Shaping a minibinder for a DUF2087 domain-containing protein

How does a small helical protein grip a surface made mostly of loops? This site, on a DUF2087 domain-containing protein from Micrococcales, mixes several acidic side chains and an arginine with exposed backbone and nonpolar groups, including a proline and a tryptophan. Water already satisfies the polar groups, so a binder must compensate for the water it displaces.

Target sequence: MSTAPAPRGPERFLRDGRLEQMPRRWDDKRAVVLLLASRVLVLDEPTSERVLTERLAAVTDDPVGLRRAMVDMGYVSRTRDGSEYWRTVVVEP

Starting binder: GKSLEEILLELGKKDPYLVIELGLKKRNKNASEERIEKVYKYYLKFGKNHEDYMKHMVKELVQ

Predicted complex (target, then binder):
Amino acid sequence: MSTAPAPRGPERFLRDGRLEQMPRRWDDKRAVVLLLASRVLVLDEPTSERVLTERLAAVTDDPVGLRRAMVDMGYVSRTRDGSEYWRTVVVEP
Amino acid sequence: GKSLEEILLELGKKDPYLVIELGLKKRNKNASEERIEKVYKYYLKFGKNHEDYMKHMVKELVQ
């Protein structure tokens, strides 16, 4: 049976840029959430809740849940009223 | 005397562009003027919530 090299890293959980199923392992879960945060938010650049949610809808069927995960995991911060979000974790190219 | 955090918060009220520039450059030494200006223009649109972002930048500067 021929197998291509398995995708390395969290991209393996994406299909056409979408997260179809959240990984079960915590480390994988954290990695894919960080990957998606890096795709939808620029470091330290504020983005409105509405725009962020629209971007997340392009990559998941549960954009609110993914947004919450980004904040809970410490990858994204927001204003007290939740109106603006920004990525706080540096991701090296 | 005033702490560094207090000094930077006061500076952010008078010259938010400078504090944003310093914070972005601390996090990425090669941050371009174009990106710094983009973030600053965005910050100006925050209304009452701009203080939360300024506190974030000051926190990054004092760490």

All structures and binding outcomes here come from a structure prediction model, and none is measured. Each mutant is built on and compared with the baseline, the best design so far, and its mutations carry forward only if it improves on that design.

1. Say we engineer D52H into the binder. Its Asp52, on helix 4, rests against target Thr79 and holds target Arg80 by a salt bridge and a hydrogen bond to the backbone. Gain, loss, or no real change in binding? Result: a large predicted loss. The mutant cannot be placed reliably on the target. Histidine lacks the negative charge, which probably undoes the pairing with the arginine.

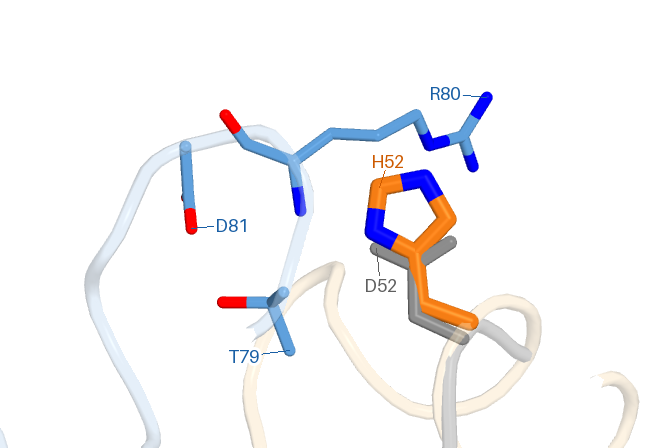
D52H laid onto the baseline pose, with the old side chain in gray, the new one in orange, and target Thr79, Arg80 and Asp81 in blue. In every panel, a dashed line is a polar contact in that particular model; the text counts only contacts that most of the models share.

2. Binder Arg27, on helix 2, lies against target Leu43 and Asp44, forming a salt bridge with Asp44 and a hydrogen bond to the backbone of Thr88. What's the verdict on R27K? Result: neutral, with predicted binding about unchanged. Lys27 keeps these interactions and also touches target Val90, suggesting that either long, positive side chain can do the job. Arg27 stays.

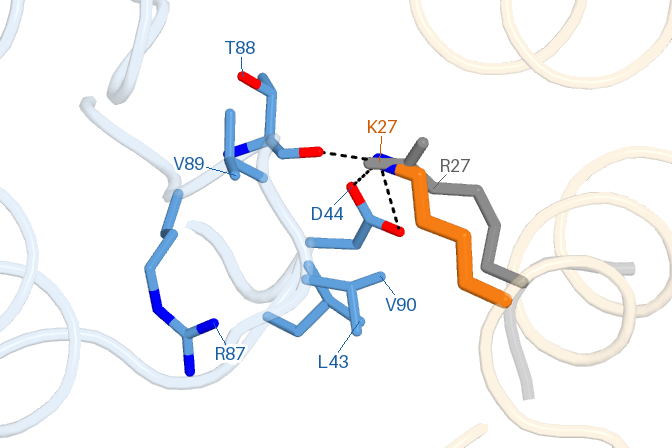
R27K beside target Leu43, Asp44, Thr88 and Val90.

3. Binder Tyr53, on helix 4, sits against target Pro46 and Trp86 and hydrogen-bonds to the backbone of Asp44. What happens to binding when the binder carries Y53K? Result: it is predicted to deteriorate sharply. No dependable bound arrangement emerges. Lysine may suit an acidic surface in general, but it probably cannot replace a broad ring against proline and tryptophan.

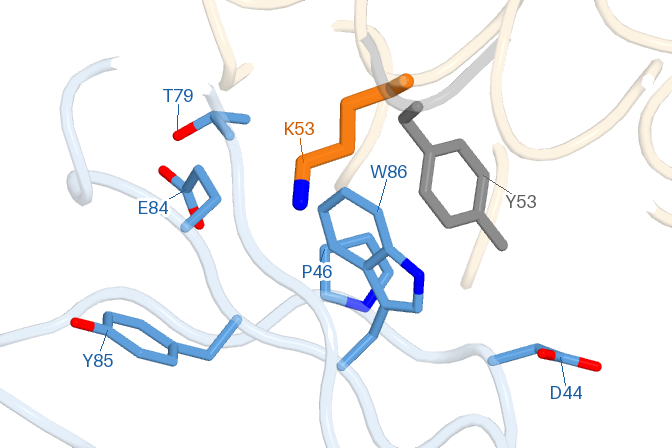
Y53K laid onto the baseline pose, near target Asp44, Pro46 and Trp86.

4. Binder His56, a turn further along helix 4, hydrogen-bonds to target Asp44 and Trp86 while touching Trp86 and Thr88. Does H56M strengthen the binder's hold? Result: no, predicted binding gets weaker. The binder's placement becomes uncertain. Methionine offers nonpolar bulk but no side-chain hydrogen-bond donor, so the loss of histidine's polar ring is a likely cause.

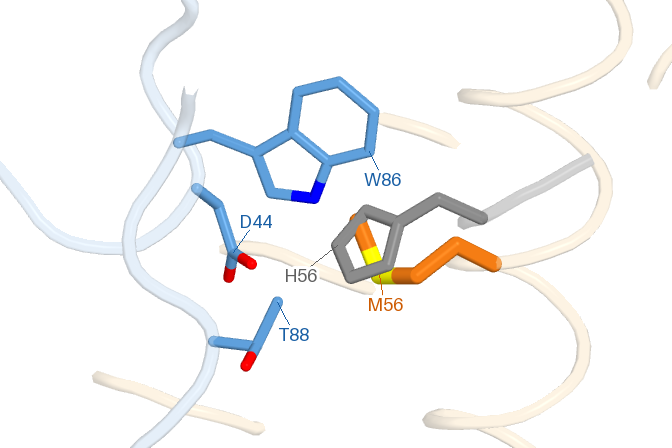
H56M with target Asp44, Trp86 and Thr88.

5. Binder Phe46, on helix 3, leans on target Pro46 and Glu84. If F46M is made, would you call the mutant a stronger or weaker binder? Result: stronger, as modelled. Met46 touches the same residues, so the contacts alone do not explain the gain, though a flexible chain may settle here more easily than a rigid ring. F46M joins the baseline.

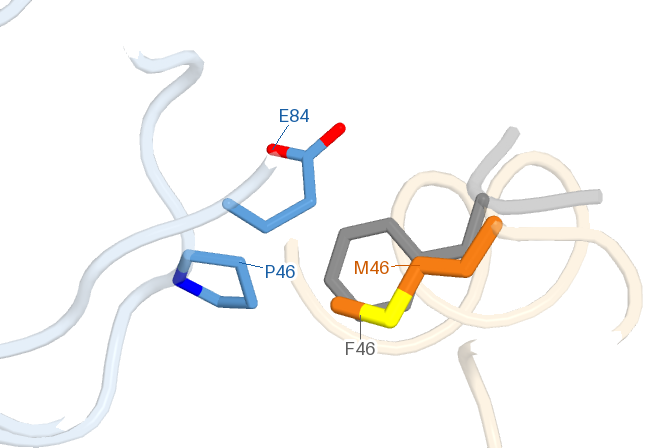
F46M against target Pro46 and Glu84.

6. Say we introduce Y42K on helix 3. In this baseline, binder Tyr42 contacts target Pro46 and Glu84, with hydrogen bonds to Glu84 and the backbone of Ser48. Gain, loss, or no real change? Result: a large computed loss. The mutant has no trustworthy position on the target. In this sequence background, lysine apparently cannot make up for the tyrosine's packing and hydrogen bonds.

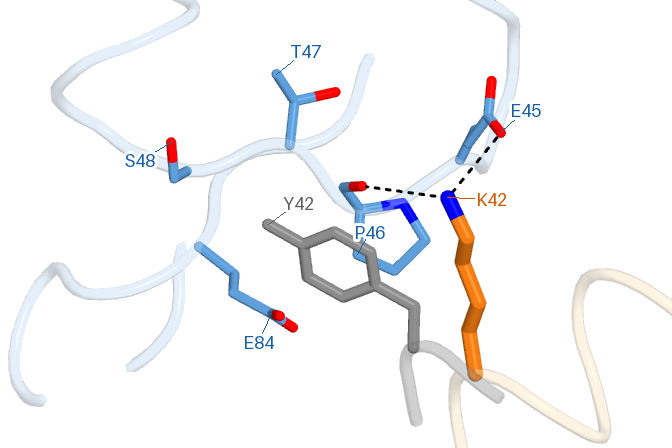
Y42K near target Glu45, Pro46, Ser48 and Glu84.

7. Binder Arg35, on helix 3, hydrogen-bonds to the backbone of target Leu43 and forms a salt bridge with target Glu45. What's the verdict on the charge reversal R35E? Result: neutral, with little change in expected binding. Glu35 makes no lasting contact with the target. The arginine's interactions seem dispensable, perhaps because water competes well for them. The baseline keeps Arg35.

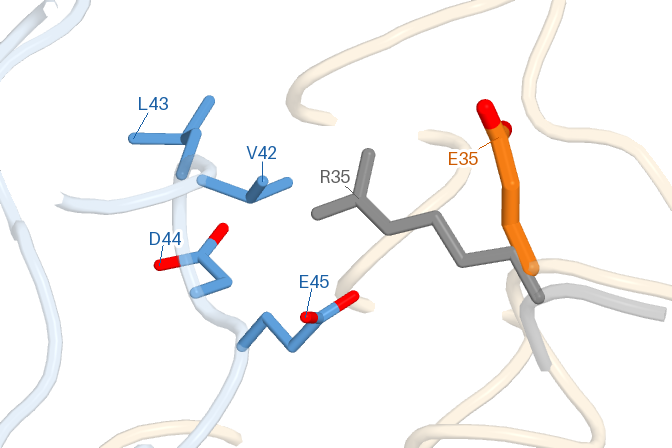
R35E alongside target Val42, Leu43, Asp44 and Glu45.

8. Binder Tyr42 still touches target Pro46 and hydrogen-bonds to target Glu84 and Ser48. What happens to binding with Y42L? Result: it is predicted to stay level. The binder adopts a different pose, in which Leu42 meets target Asp44, Pro46 and Trp86. New packing may offset the lost hydrogen bonds, so similar outcomes need not mean similar interfaces. Leucine is not carried forward.

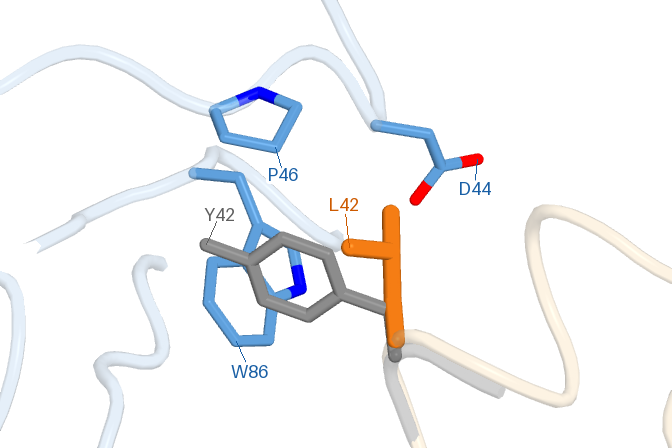
Y42L with the old binder laid onto the new pose, beside target Asp44, Pro46 and Trp86.

9. Binder Lys38, on helix 3, lies against target Glu45 in a salt bridge, while binder Glu60, on helix 4, only grazes target Thr88. Does K38R/E60V strengthen the hold? Result: yes, it strengthens predicted binding. Arg38 keeps the same contacts, and Val60 just brushes target Asp44. Arginine may pair better with the carboxylate, or removing an acid may ease repulsion, but the two effects cannot be separated. Both mutations enter the baseline.

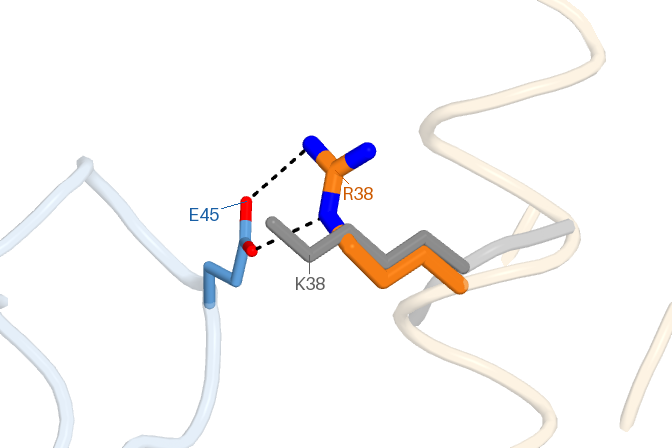
K38R next to target Glu45.

10. Binder Arg35 engages target Glu45 and the Leu43 backbone, and binder His56 hydrogen-bonds to target Asp44 and Trp86 and touches Thr88. With R35K/H56L, would you expect a stronger or weaker binder? Result: much weaker, by prediction. Lys35 keeps the backbone bond but loses the salt bridge. Leu56 retains only packing with target Trp86, and binder Met57 now meets target Asp44. Since position 35 tolerates even glutamate, the missing histidine bonds are the likelier cause, although neither mutation is tested alone.

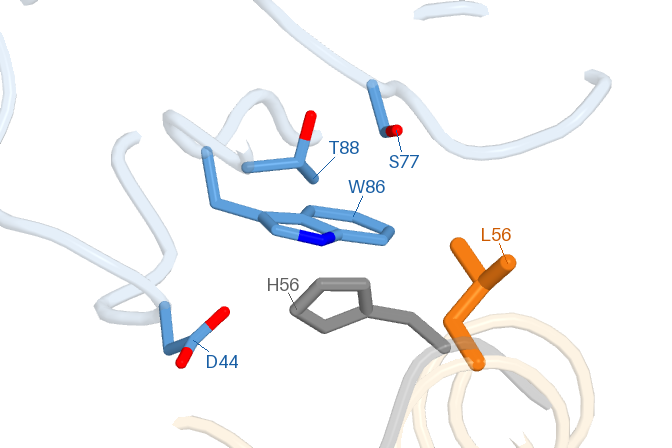
H56L among target Asp44, Ser77, Trp86 and Thr88.

11. Say we put R27Q into the binder, replacing the arginine that pairs with target Asp44 and reaches target Leu43 and the Thr88 backbone. Gain, loss, or no real change? Result: a large loss in modelled binding. No convincing complex is found. Glutamine can donate hydrogen bonds but is neutral. Given that lysine is tolerated here, positive charge with enough reach appears to be what matters.

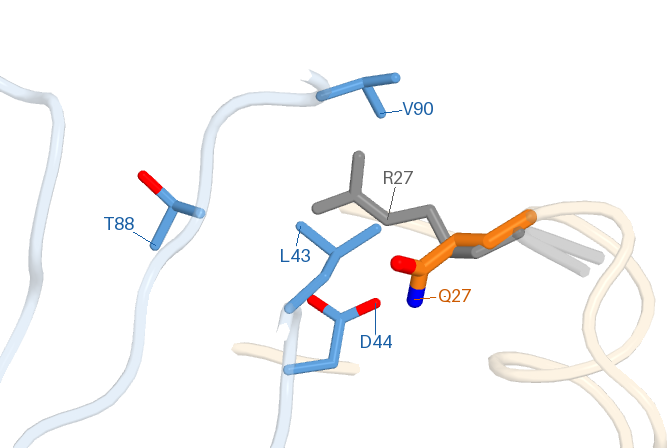
R27Q laid onto the baseline pose, with target Leu43, Asp44, Thr88 and Val90.

12. Binder Met46 rests on target Pro46 and Glu84. What's the verdict on M46L? Result: neutral, with computed binding essentially the same. Leu46 has the same partners, and binder Met57 picks up contact with target Asp44. A medium-sized nonpolar side chain seems sufficient, with no special need for sulfur. Met46 remains.

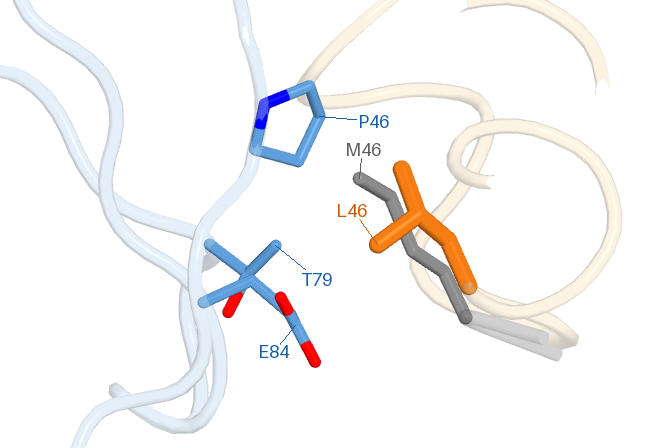
M46L near target Pro46, Thr79 and Glu84.

13. Binder Asn49, on helix 4, touches target Thr79 and hydrogen-bonds to target Asp81. What happens to binding when the binder carries N49K? Result: it is expected to hold steady. Lys49 lies along target Thr79 and Asp81, hydrogen-bonds to Ser83 and forms a salt bridge with Glu84. These contacts may only repay the lost bond and the cost of ordering a flexible chain. Asn49 stays.

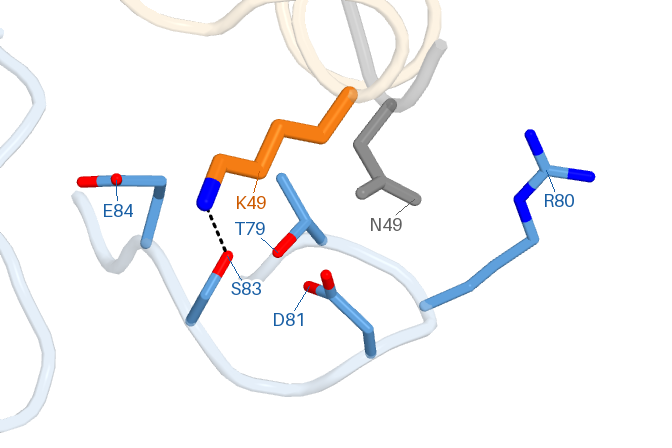
N49K with target Thr79, Asp81, Ser83 and Glu84.

14. Binder Tyr42 now sits against target Glu45 and Pro46, while binder Asn49 contacts target Thr79 and Asp81. Does Y42R/N49G tighten the grip? Result: no, predicted binding gets far weaker. The binding geometry is too uncertain to read new contacts. Glycine removes a hydrogen-bonding side chain and may loosen helix 4, and arginine may fit poorly at position 42. Either or both could be responsible.

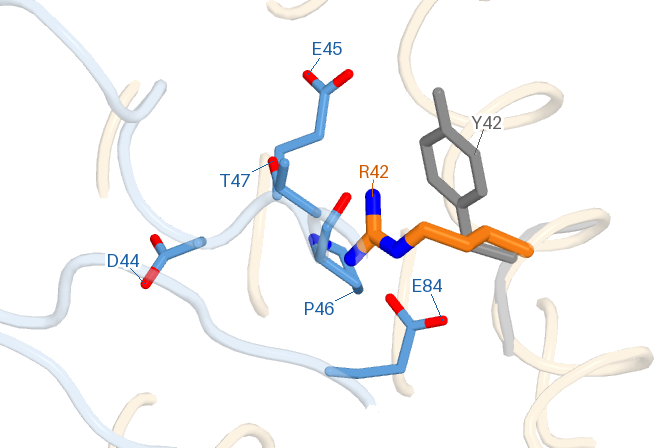
Y42R laid onto the baseline pose, near target Glu45, Pro46 and Glu84.

15. Take Y42K on the present baseline, where binder Tyr42 contacts target Glu45 and Pro46. Would you call this mutant stronger or weaker? Result: stronger, in the prediction. Lys42 forms a salt bridge with target Glu45, lies against Pro46 and hydrogen-bonds to its backbone. This design differs from mutant 6 only by K38R/E60V. With that pair present, the tyrosine already lacks its earlier hydrogen bonds, so replacing it may cost less, and lysine may be better placed. Y42K is carried forward.

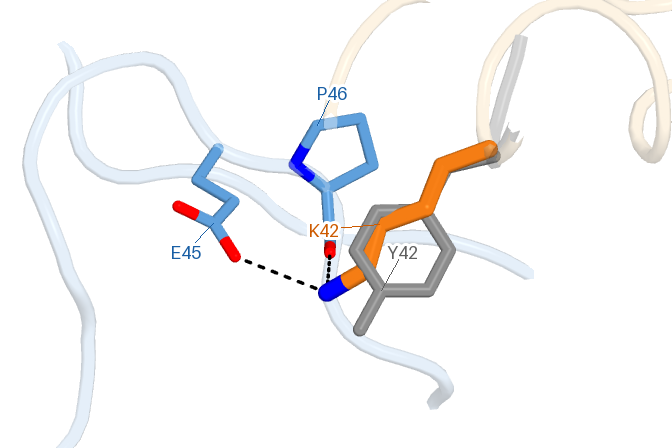
Y42K beside target Glu45 and Pro46.

16. Say we build in Y53H. Binder Tyr53 nestles against target Asp44, Pro46 and Trp86 and still hydrogen-bonds to the Asp44 backbone. Gain, loss, or no real change? Result: a large predicted loss. The mutant finds no well-defined place on the target. Histidine is aromatic but shorter, and it probably cannot both fill this space and reach the backbone. Together with mutant 3, this suggests a need for tyrosine's particular shape.

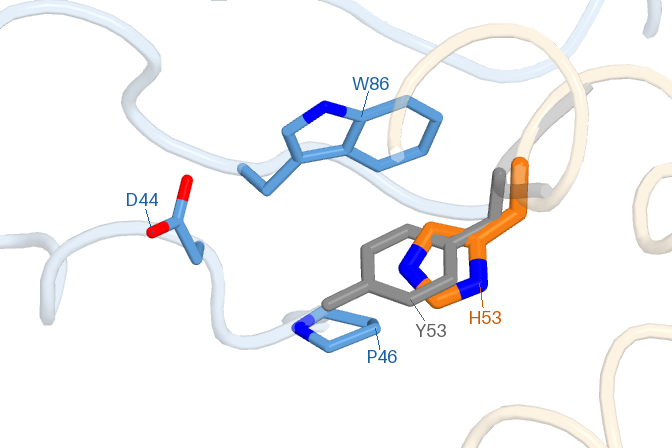
Y53H laid onto the baseline pose, with target Asp44, Pro46 and Trp86.

17. Binder Lys29 lies in a loop and has no persistent contact with the target. What's the verdict on K29P? Result: neutral, with modelled binding much as before. Pro29 also stays clear of the target, though binder Val39 gains contact with target Pro46. The loop seems to accept proline's rigidity without benefiting from it. Lys29 is retained.

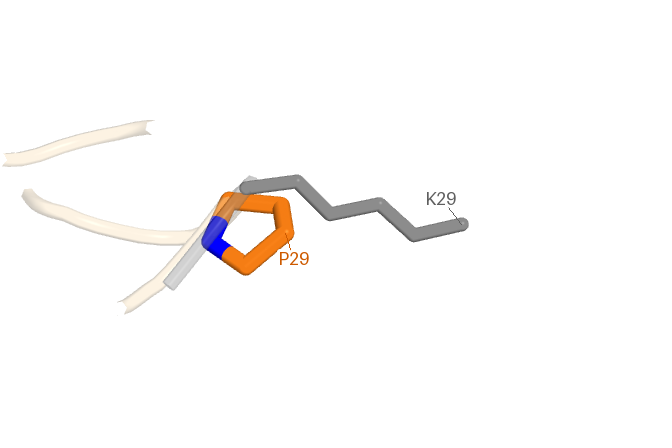
K29P, with no target residue close enough to draw.

18. Binder His50, on helix 4, has no regular partner on the target. What happens to binding with H50G? Result: it is predicted to improve. Gly50 has no partner either. Binder Val39 gains contact with target Pro46, but it does so in mutant 17 without benefit, so the contacts do not explain this gain. An indirect effect on how the helices settle is possible. H50G joins the baseline.

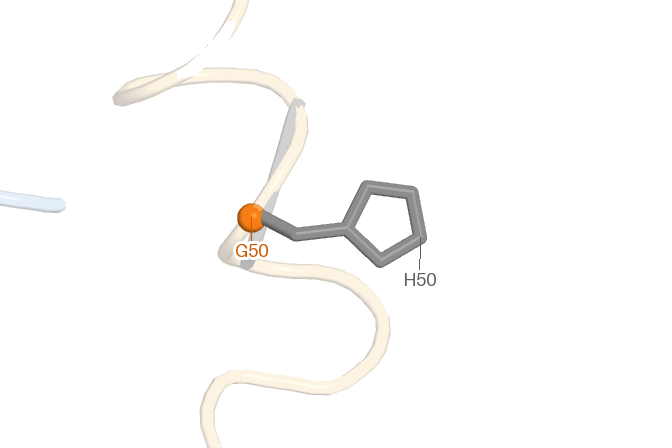
H50G, with no target residue near enough to appear.

19. Binder Asn49 now rests on target Thr79 and Asp81 and hydrogen-bonds to the latter. Does N49K strengthen the hold in this setting? Result: no, computed binding gets weaker. Lys49 touches the same residues and trades the hydrogen bond for a salt bridge with target Asp81, while binder Val39 loses target Pro46. With Y42K and H50G present, the lysine lacks the links to target Ser83 and Glu84 seen in mutant 13, which may be why it no longer breaks even. Asn49 stays.

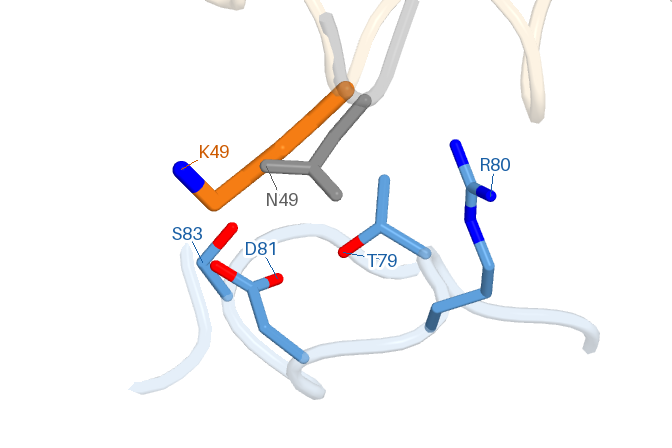
N49K near target Thr79, Arg80, Asp81 and Ser83.

The best design overall is mutant 18, which carries K38R/Y42K/F46M/H50G/E60V. It is predicted to bind far better than the starting binder, with a confidently modelled interface.

Final binder: GKSLEEILLELGKKDPYLVIELGLKKRNKNASEERIERVYKKYLKMGKNGEDYMKHMVKVLVQ

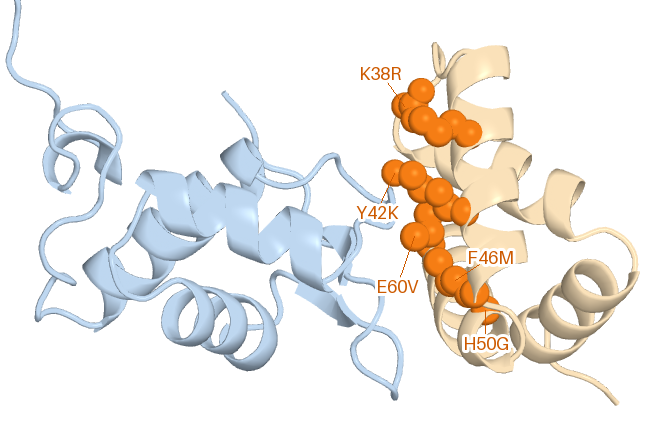
The whole final complex, with the target in pale blue, the binder in pale orange and the side chains that differ from the start as orange spheres.

What does this target want from a binder? The predictions favor surrounding target Asp44 and its neighbors with three kinds of side chain. Binder position 27 needs a long, positive one, arginine or lysine. Position 53 does best with tyrosine, which covers target Pro46 and Trp86 while reaching the Asp44 backbone, and position 56 with a hydrogen-bonding histidine. Nearby, binder Asp52 should supply the negative charge for target Arg80, and binder Asn49 a neutral hydrogen bond to target Asp81.

On binder helix 3, the predictions favor methionine or leucine at position 46, and Arg38 and Lys42 facing target Glu45, although Lys42 helps only in the design that already carries K38R/E60V. Binder positions 29 and 35 look tolerant, and glycine is preferred to histidine at 50 for unclear reasons. The changes to avoid are removing the charge at binder position 27 or 52, shrinking or removing the ring at 53, and making 56 nonpolar. Acidic as the site is, extra positive charge is not reliably favored, and its value depends on both its position and the rest of the binder.